The binder covered a surface of the Nocardioides circadian clock protein KaiB formed by exposed strands, an arginine-rich helix with its following loop, and the N-terminus. Every structure and binding outcome described here came from prediction, with no measurement behind it.

Target sequence: MKTHLQLFVLGRDARAALVEQQLRRACRHLRGPVRIEVIDLLENPALAEEHDIVATPLLLRLHPTPQVRVVGDLSDPVALAAALDLDDPADSEGDAP

Starting antibody Fv: VH: QVQLQQSGPGLVKPSQTLSLTCAISGDSITTLNIDWNWIRQSPSRGLEWLGRIIYQLDWKNDYALSVKSRITINPDTSKNQFSLQLNSVTPEDTAVYYCARLNMGMVKAESIWGQGTLVTVSS VL: DIQMTQSPSSLSASVGDRVTITCRASQTIDKYLAWYQQKPGKAPKLLIYAASTLQSGVPSRFSGSGSGTDFTLTISSLQPEDFATYYCQQDYSDTTFGQGTKVEIK

This is the structural model for those sequences.
């Protein structure tokens, strides 16, 4: 299945564009396709309440399950990939370099 | 306003290679994590997805199992294009071929298709 | 691969009728289901994505429902311009299309 990521931002400014780019770069190590959906809460205000979003940027992994939420500093692609558990956790633990 | 314009020959002889090109305007083929697809349609098979390429700082490919042994999809970043090559064609490969940019989320979707190209495989 | 089976393969209806088309996936695809409309000589046009979300510019008489394996496209009041073939498409892992449903207007 495709990994499905939602990045919630408040307005499409340069900061939001940087976070989006960093997320897309963090996904380069995935073997399969990634569905990345950038959602501007100014255009979708109901989604802030629906997802209990109190701060942006917020990153949500919808698939694979279980879902994962990441808030705060999304500027480091390596830290971001680790927080999302984008690599298989079993492979990461058993695959020590 | 992304637009896709197809080009390529409409007649191909059996056992030869089918080649089509899709030119992109309004965006870059190197936009990260965008699926660039080839799809064909015939009366006997309906709509059939053939494969895609994705730029994720390298190029990743996914091909349909039915054509995987014969298909290649390549980017040409200098011309902002991507191509389809299908080797060893038979009359069963006669179809209308489409390139398409398909992105479907839960909140937003994008579905942009080329104009279609009828390719007839015949002696 | 995930197989998509549409029903019926064709139907005839009058202007104003309610039309229902179904699509069944061979395994769960969650809500990763789209509906397309195709008129002769043209590329498919996206109507519905995420099983039930209407694409911008698509008339509100079109609606979609379902999750998992069973999905439905409904046209609440058929119009003359709705003569077309309709396709479902899954995008859960790879991409596959249903075989199509031809809607003919009497």
């Amino acid at each position: 299945m495709k990994t499905h990521l939602q990045l919630f931002v408040l307005g499409r400014d340069a900061r939001a564009a940087l976070v989006e780019q960093q997320l897309r770069r963090a996904c380069r190590h995935l073997r399969g396709p990634v569905r990345i959906e950038v959602i501007d809460l100014l255009e979708n205000p109901a989604l802030a309440e629906e997802h209990d979003i109190v701060a942006t940027p917020l990153l949500l992994r919808l698939h694979p399950t279980p879902q994962v939420r990441v808030v705060g500093d999304l500027s480091d692609p390596v830290a971001l990939a680790a927080a999302l558990d984008l690599d298989d956790p079993a492979d990461s633990e058993g695959d020590a370099p | 306003q992304v637009q896709l314009q197809q080009s390529g020959p409409g007649l191909v002889k059996p056992s030869q290679t089918l080649s089509l090109t899709c030119a992109i305007s309004g965006d870059s083929i190197t936009t990260l994590n965008i699926d660039w697809n080839w799809i064909r349609q015939s009366p006997s098979r309906g709509l059939e997805w053939l494969g895609r390429i994705i730029y994720q700082l390298d190029w990743k490919n996914d091909y349909a199992l039915s054509v995987k042994s014969r298909i290649t999809i390549n980017p040409d970043t200098s011309k902002n294009q991507f191509s389809l090559q299908l080797n060893s064609v038979t009359p069963e490969d006669t179809a209308v071929y489409y390139c398409a940019r398909l992105n479907m989320g839960m909140v937003k979707a994008e579905s942009i298709w080329g104009q279609g190209t009828l390719v007839t495989v015949s002696s | 691969d995930i197989q998509m089976t549409q029903s019926p393969s064709s139907l005839s209806a009058s202007v104003g009728d309610r039309v229902t088309i179904t699509c069944r996936a061979s395994q769960t695809i969650d809500k990763y289901l789209a509906w397309y409309q195709q008129k002769p000589g043209k590329a498919p046009k996206l109507l519905i994505y995420a099983a039930s979300t209407l694409q911008s510019g698509v008339p509100s008489r079109f609606s979609g429902s379902g999750s998992g394996t069973d999905f439905t496209l409904t046209i609440s009041s058929l119009q003359p311009e709705d003569f077309a073939t309709y396709y479902c498409q899954q995008d859960y892992s790879d991409t596959t299309f249903g075989q199509g449903t031809k809607v003919e207007i009497k």

Binder residues carry HC (heavy chain) or LC (light chain) and are numbered sequentially along each chain; unlabelled residues belong to KaiB. Initially, HC CDR1 and CDR2 faced the stretch from Arg24 to Ile36, HC CDR3 followed the strand bearing Arg35 and Glu37, and the LC covered Met1, Lys2, His4 and His63. Each variant was compared with its parent, the best design so far.

## Variant 1

Proline in place of HC Gly105, isoleucine in place of HC Val107 and aspartate in place of LC Ser93 were together computed to be unfavorable. The proline packed against Glu37 and the aspartate hydrogen-bonded to the Met1 backbone. However, the isoleucine lacked valine's contact with Leu47, and HC Lys108 lost its backbone hydrogen bond to Glu37, suggesting a less well seated CDR3.

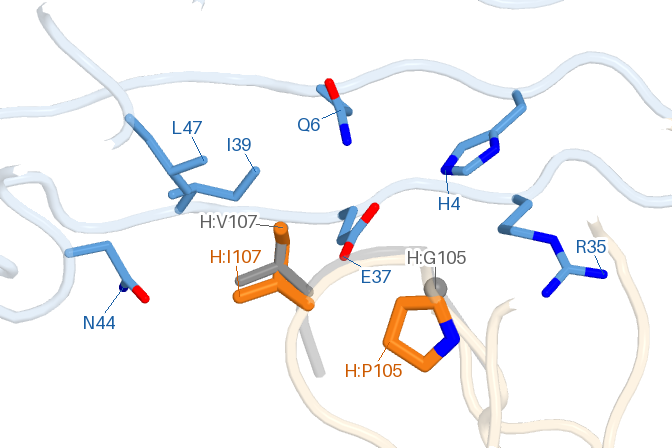
Isoleucine in place of HC Val107 and proline in place of HC Gly105 near Glu37, Ile39 and Leu47, with old side chains gray, new ones orange and target residues blue. The close-ups each come from a single predicted structure, whose polar contacts are dashed; the discussion ignores those that don't recur across predictions.

## Variant 2

Asparagine in place of HC Leu32, aspartate in place of HC Asn33 and leucine in place of HC Met106 were computed to be favorable and were carried forward. The aspartate turned a packing contact with Arg24 into a salt bridge, and HC Asp58 gained one with Arg28. The new asparagine still touched Arg24, without the former backbone hydrogen bond, while leucine preserved methionine's contacts. Charge pairing with the basic helix plausibly helped, although no substitution was isolated.

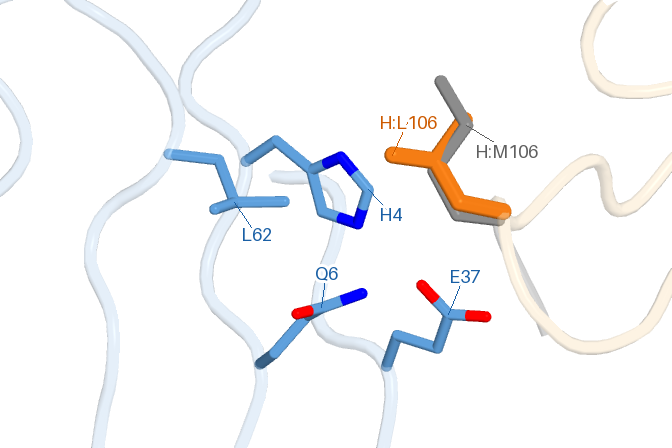
Leucine in place of HC Met106, with His4, Gln6, Glu37 and Leu62.

## Variant 3

With tyrosine in place of LC Asp30 and asparagine in place of LC Asp91, the computed result was strongly unfavorable. The tyrosine left His63 for Leu62 and Gln67. The neutral asparagine kept a backbone hydrogen bond to Arg35 but could not sustain the salt bridge, and HC Val107 lost its bond to Glu37.

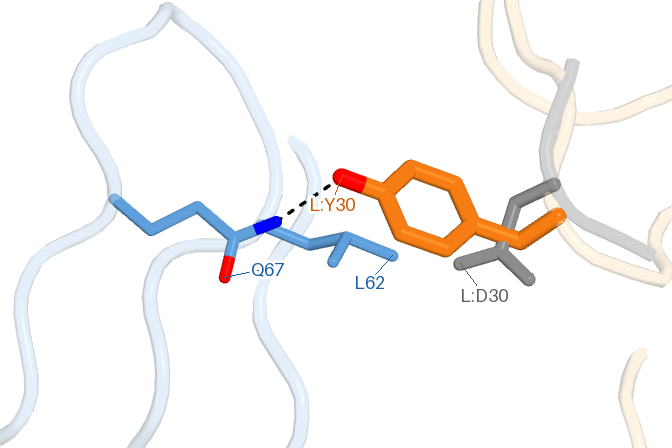
Tyrosine in place of LC Asp30 near Leu62 and Gln67, with the old binder laid onto the new pose.

## Variant 4

Valine in place of HC Ile54, paired with aspartate in place of LC Ser93, was computed to be favorable, giving a new parent. The smaller valine still rested on Pro33, and the aspartate added a hydrogen bond to the Met1 backbone. That bond had also formed in variant 1, whose setback therefore more likely arose in HC CDR3.

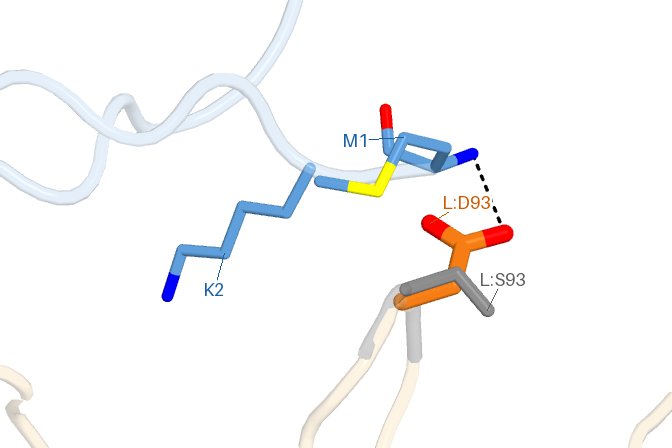
Aspartate in place of LC Ser93, beside Met1 and Lys2.

## Variant 5

The variant with asparagine in place of HC Lys60 and valine in place of LC Tyr92 was computed to be unfavorable. Both replacements were probably too short: asparagine lost lysine's hydrogen bonds to the Cys27 and Leu30 backbone, and valine retained Met1 and Lys2 but no longer reached His63.

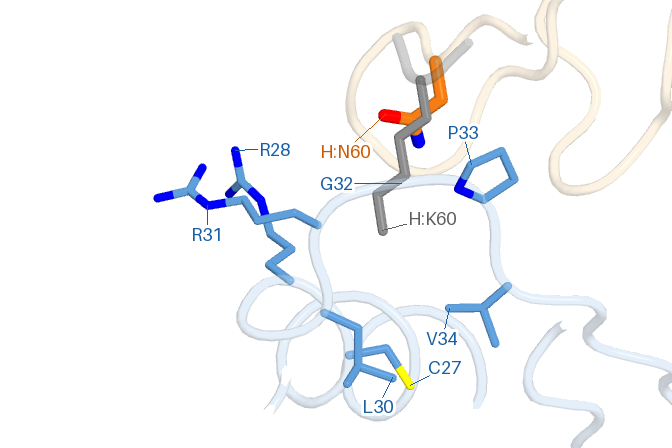
Asparagine in place of HC Lys60, with Cys27, Leu30, Gly32 and Pro33.

## Variant 6

Glutamate in place of HC Asp58 and tryptophan in place of LC Tyr32 gave an unfavorable computed outcome. Despite keeping the charge, glutamate only grazed Arg28, the former salt-bridge partner. Tryptophan, lacking the phenolic hydroxyl, lost the hydrogen bond to His4 as well as contact with His63. The backbone pairing of LC Tyr92 with Lys2 also disappeared.

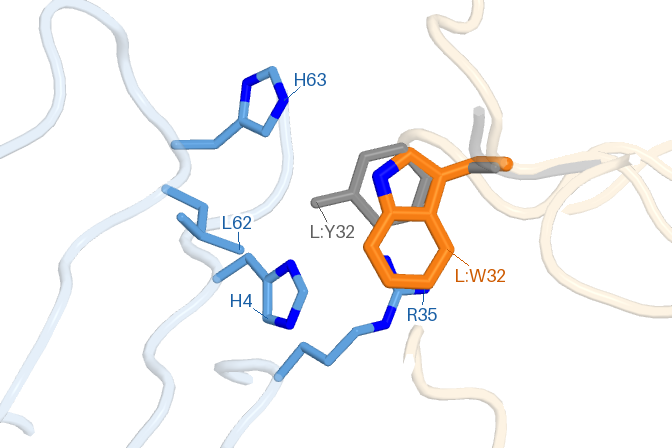
Tryptophan in place of LC Tyr32, among His4, Arg35, Leu62 and His63.

## Variant 7

Lysine in place of HC Arg52, glycine in place of HC Asp58 and arginine in place of HC Gly105 were computed to be roughly neutral, and the parent was retained. Lysine gained contact with Pro33, while glycine gave up the Arg28 salt bridge. The arginine hydrogen-bonded to the Ile36 backbone but lay near the similarly charged Arg35. Gains and losses may have cancelled.

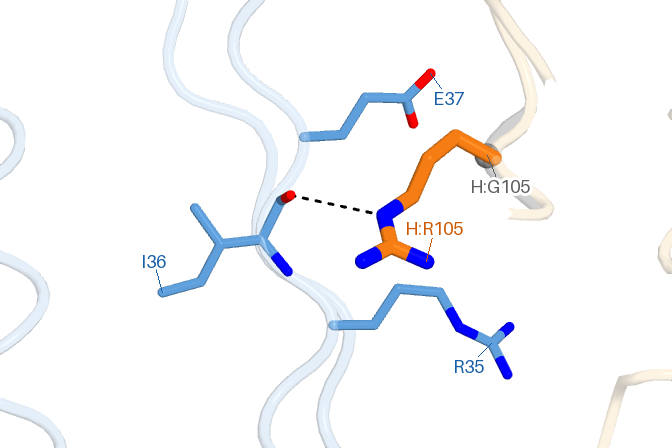
Arginine in place of HC Gly105, alongside Arg35, Ile36 and Glu37.

## Variant 8

Combining leucine in place of HC Val54 with threonine in place of LC Asp30 was computed to be highly unfavorable. Threonine lost aspartate's hydrogen bond and packing with His63, and LC Tyr92 lost its backbone pairing with Lys2. Leucine still touched Pro33, so the contacts did not reveal whether it added to the cost.

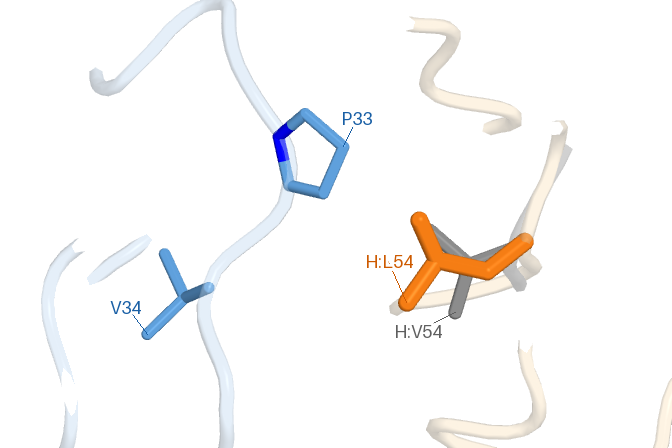
Leucine in place of HC Val54, next to Pro33 and Val34.

## Variant 9

Glycine in place of HC Asn32, arginine in place of HC Lys60 and glutamine in place of LC Tyr92 were computed to be unfavorable overall. Arginine extended lysine's hydrogen bonding to the backbone of Arg28 and Gly32. Losses apparently outweighed this: glycine scarcely reached Arg24, glutamine missed His63, and LC Asp93 no longer bonded to Met1.

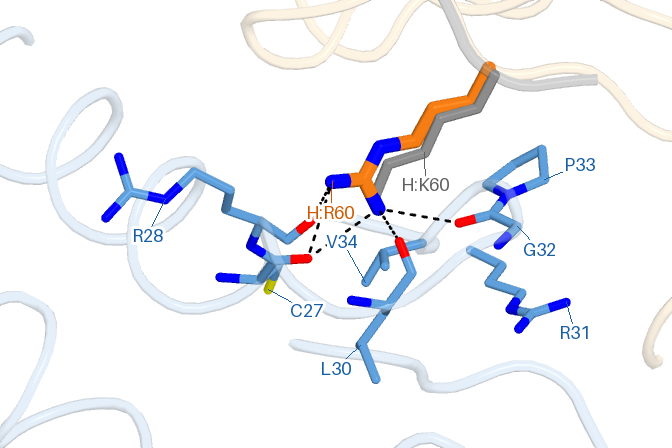
Arginine in place of HC Lys60, with Cys27, Arg28, Leu30 and Gly32.

## Variant 10

For leucine in place of HC Gln56, glutamine in place of HC Leu57 and arginine in place of HC Val107, the computed effect was strongly unfavorable. The parent residues had engaged Val34, the helix and the Ile39–Leu47 patch, respectively. A long charged side chain might suit that nonpolar patch poorly, but the variant could not be placed reliably, leaving the cause unresolved.

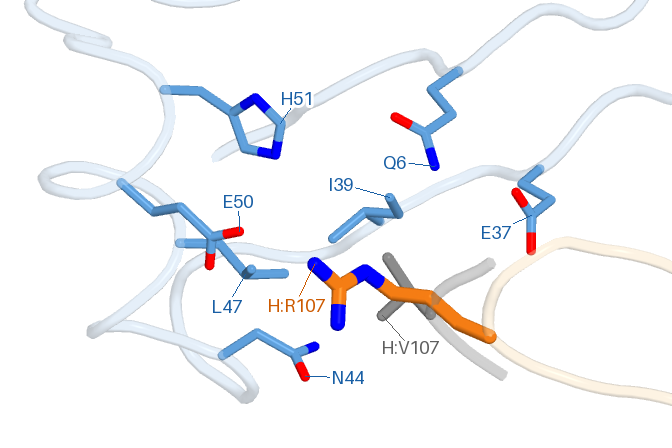
Arginine in place of HC Val107, with Glu37, Ile39, Asn44 and Leu47.

## Variant 11

Asparagine in place of HC Asp33 and proline in place of HC Gln56 were computed to be very unfavorable. Asparagine exchanged the Arg24 salt bridge for a hydrogen bond to the Ile36 backbone. Proline touched Arg28 but lost glutamine's hydrogen bond and packing with Val34. Neighbouring contacts with Pro33 and Arg24 also vanished, suggesting a distorted HC CDR2.

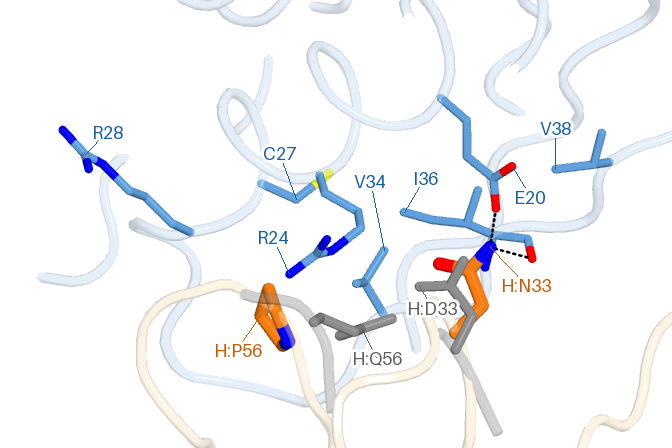
Asparagine in place of HC Asp33 and proline in place of HC Gln56, with Arg24, Arg28, Val34 and Ile36.

## Variant 12

Tyrosine in place of HC Asp58 and histidine in place of HC Lys108 were computed to be favorable, and both entered the parent. Tyrosine traded the salt bridge for packing against Arg28 and hydrogen bonds to the Arg28 and Leu30 backbone. Histidine kept the backbone bond to Glu37 and added contact with Ile39. Either ring could have helped by covering more surface.

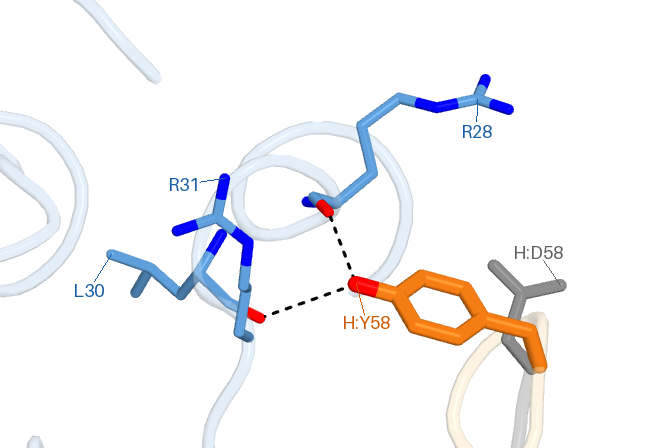
Tyrosine in place of HC Asp58, beside Arg28, Leu30 and Arg31.

## Variant 13

With asparagine in place of HC Leu106 and threonine in place of LC Asp30, the computed change was unfavorable. The polar asparagine preserved the backbone bond to Glu37 but lost leucine's packing against His4. As in variant 8, threonine failed to engage His63 and the LC Tyr92 bond to Lys2 was lost, suggesting that the aspartate helped position the LC.

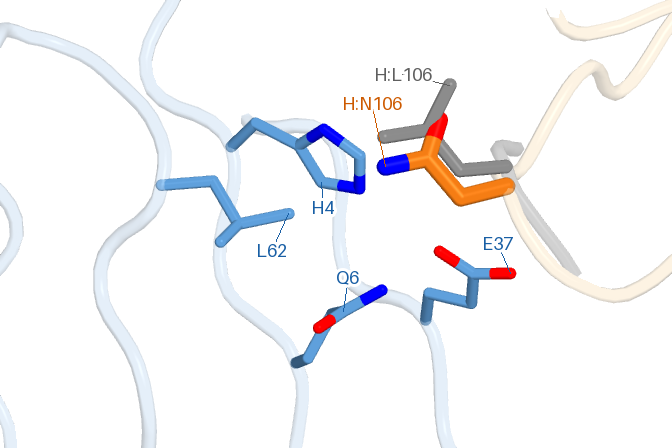
Asparagine in place of HC Leu106, with His4, Gln6, Glu37 and Leu62.

## Variant 14

Tryptophan in place of HC Asn32, together with valine in place of LC Asp93, was computed to be strongly unfavorable. The binder adopted a different pose, with tryptophan against Pro77 and Val78 instead of Arg24, and valine away from Met1. Added bulk or the missing hydrogen bond to Met1 might have prompted the shift.

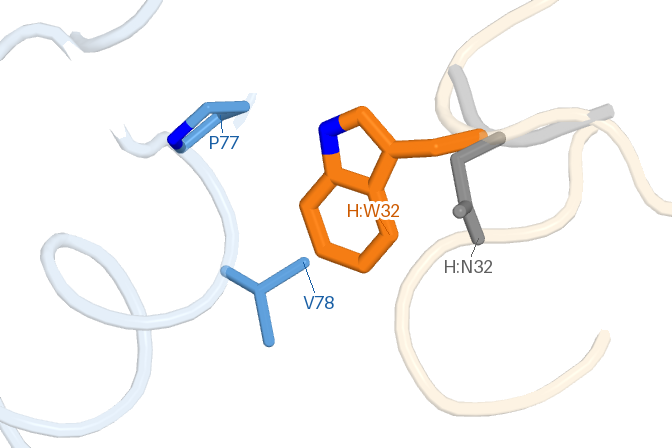
Tryptophan in place of HC Asn32 near Pro77 and Val78, with the old binder laid onto the new pose.

## Variant 15

Glycine in place of HC Asp33, glutamate in place of HC Arg52 and tryptophan in place of HC Leu57 were jointly computed to be unfavorable. Glutamate converted a like-charge approach to Lys2 into a salt bridge. However, glycine lost the Arg24 salt bridge and Ile36 packing, and tryptophan shifted from Arg24 toward Arg28. The looser hold on Arg24 may have outweighed the gain.

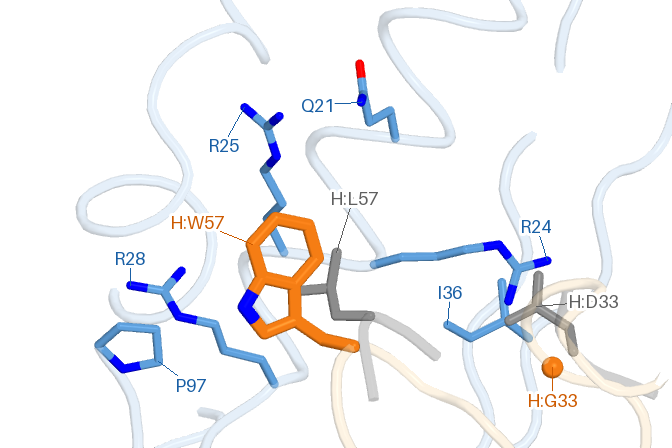
Tryptophan in place of HC Leu57 and glycine in place of HC Asp33, with Arg24, Arg25, Arg28 and Ile36.

## Variant 16

Aspartate in place of HC Arg52 and tyrosine in place of HC Val54 had a highly unfavorable computed effect. Aspartate removed the positive charge near Lys2 but found no stable partner. Tyrosine covered Gly32 as well as Pro33, while its CDR2 neighbours lost contacts with Val34, Arg24 and the Arg28 backbone, consistent with crowding by the ring.

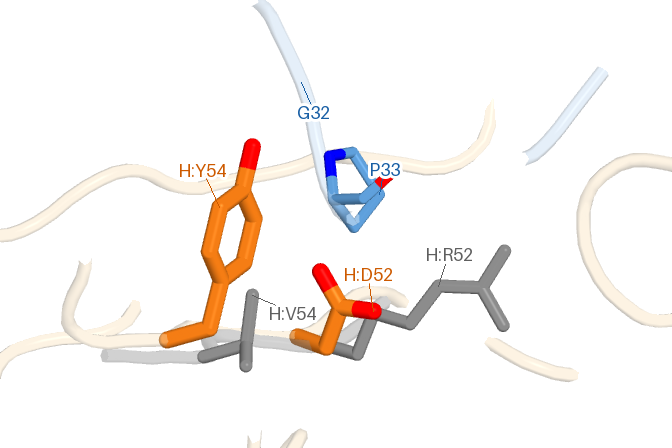
Tyrosine in place of HC Val54 and aspartate in place of HC Arg52 near Gly32 and Pro33, with the old binder laid onto the new pose.

## Variant 17

Glycine in place of HC Leu106 and threonine in place of HC Val107 were computed to be strongly unfavorable. Both kept their backbone bonds to Glu37, and threonine added a side-chain hydrogen bond, but their packing against His4, Ile39 and Leu47 was gone. Hydrogen bonding apparently could not replace nonpolar contact here.

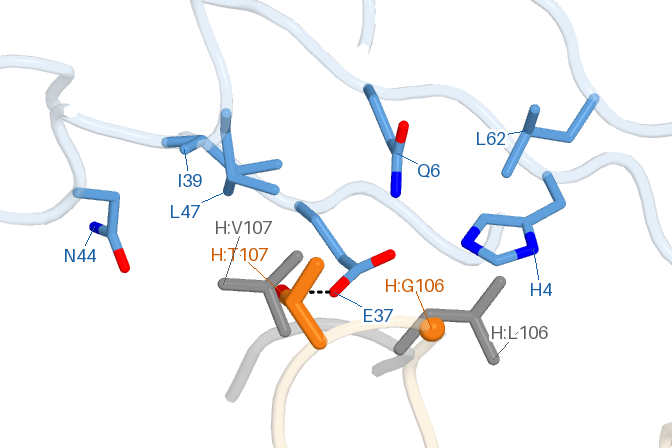
Threonine in place of HC Val107 and glycine in place of HC Leu106, with His4, Glu37, Ile39 and Leu47.

## The resulting design

Variant 12 was the best overall, computed to be far more favorable than the start, with a confidently predicted interface. It had acquired HC Asn32, HC Asp33, HC Val54, HC Tyr58, HC Leu106, HC His108 and LC Asp93.

Final sequence: VH: QVQLQQSGPGLVKPSQTLSLTCAISGDSITTNDIDWNWIRQSPSRGLEWLGRIVYQLYWKNDYALSVKSRITINPDTSKNQFSLQLNSVTPEDTAVYYCARLNMGLVHAESIWGQGTLVTVSS VL: DIQMTQSPSSLSASVGDRVTITCRASQTIDKYLAWYQQKPGKAPKLLIYAASTLQSGVPSRFSGSGSGTDFTLTISSLQPEDFATYYCQQDYDDTTFGQGTKVEIK

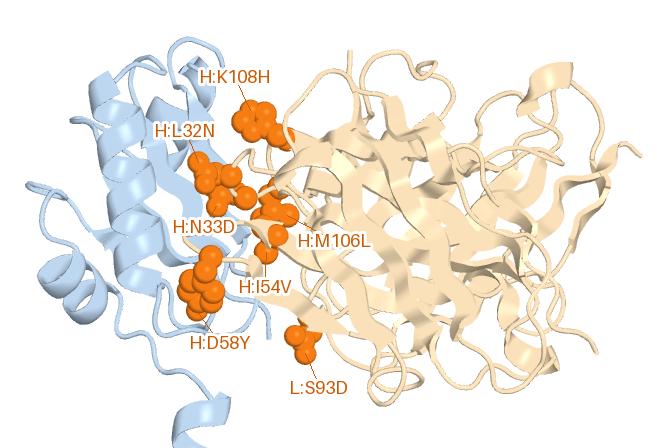
The whole final complex, with the target pale blue, the binder pale orange and side chains that differ from the start as orange spheres.

Because substitutions came in groups, preferences at single positions remained inferences. Along the strand, the predictions favored an HC CDR3 backbone bonded to Glu37, with nonpolar side chains at HC 106 and HC 107 covering His4, Ile39 and Leu47. At the helix and loop, they favored aspartate at HC 33 for Arg24, a compact valine at HC 54 for Pro33, and donors able to reach the target backbone: glutamine at HC 56, tyrosine at HC 58 and lysine at HC 60. Aspartates at LC 30, LC 91 and LC 93 suited His63, Arg35 and Met1, respectively, with tyrosines at LC 32 and LC 92 covering His4, His63 and the N-terminus between them. The predictions argued against neutralizing these aspartates, enlarging HC 54, placing a bulky ring at HC 32 or proline at HC 56, and trading HC CDR3 packing for polarity.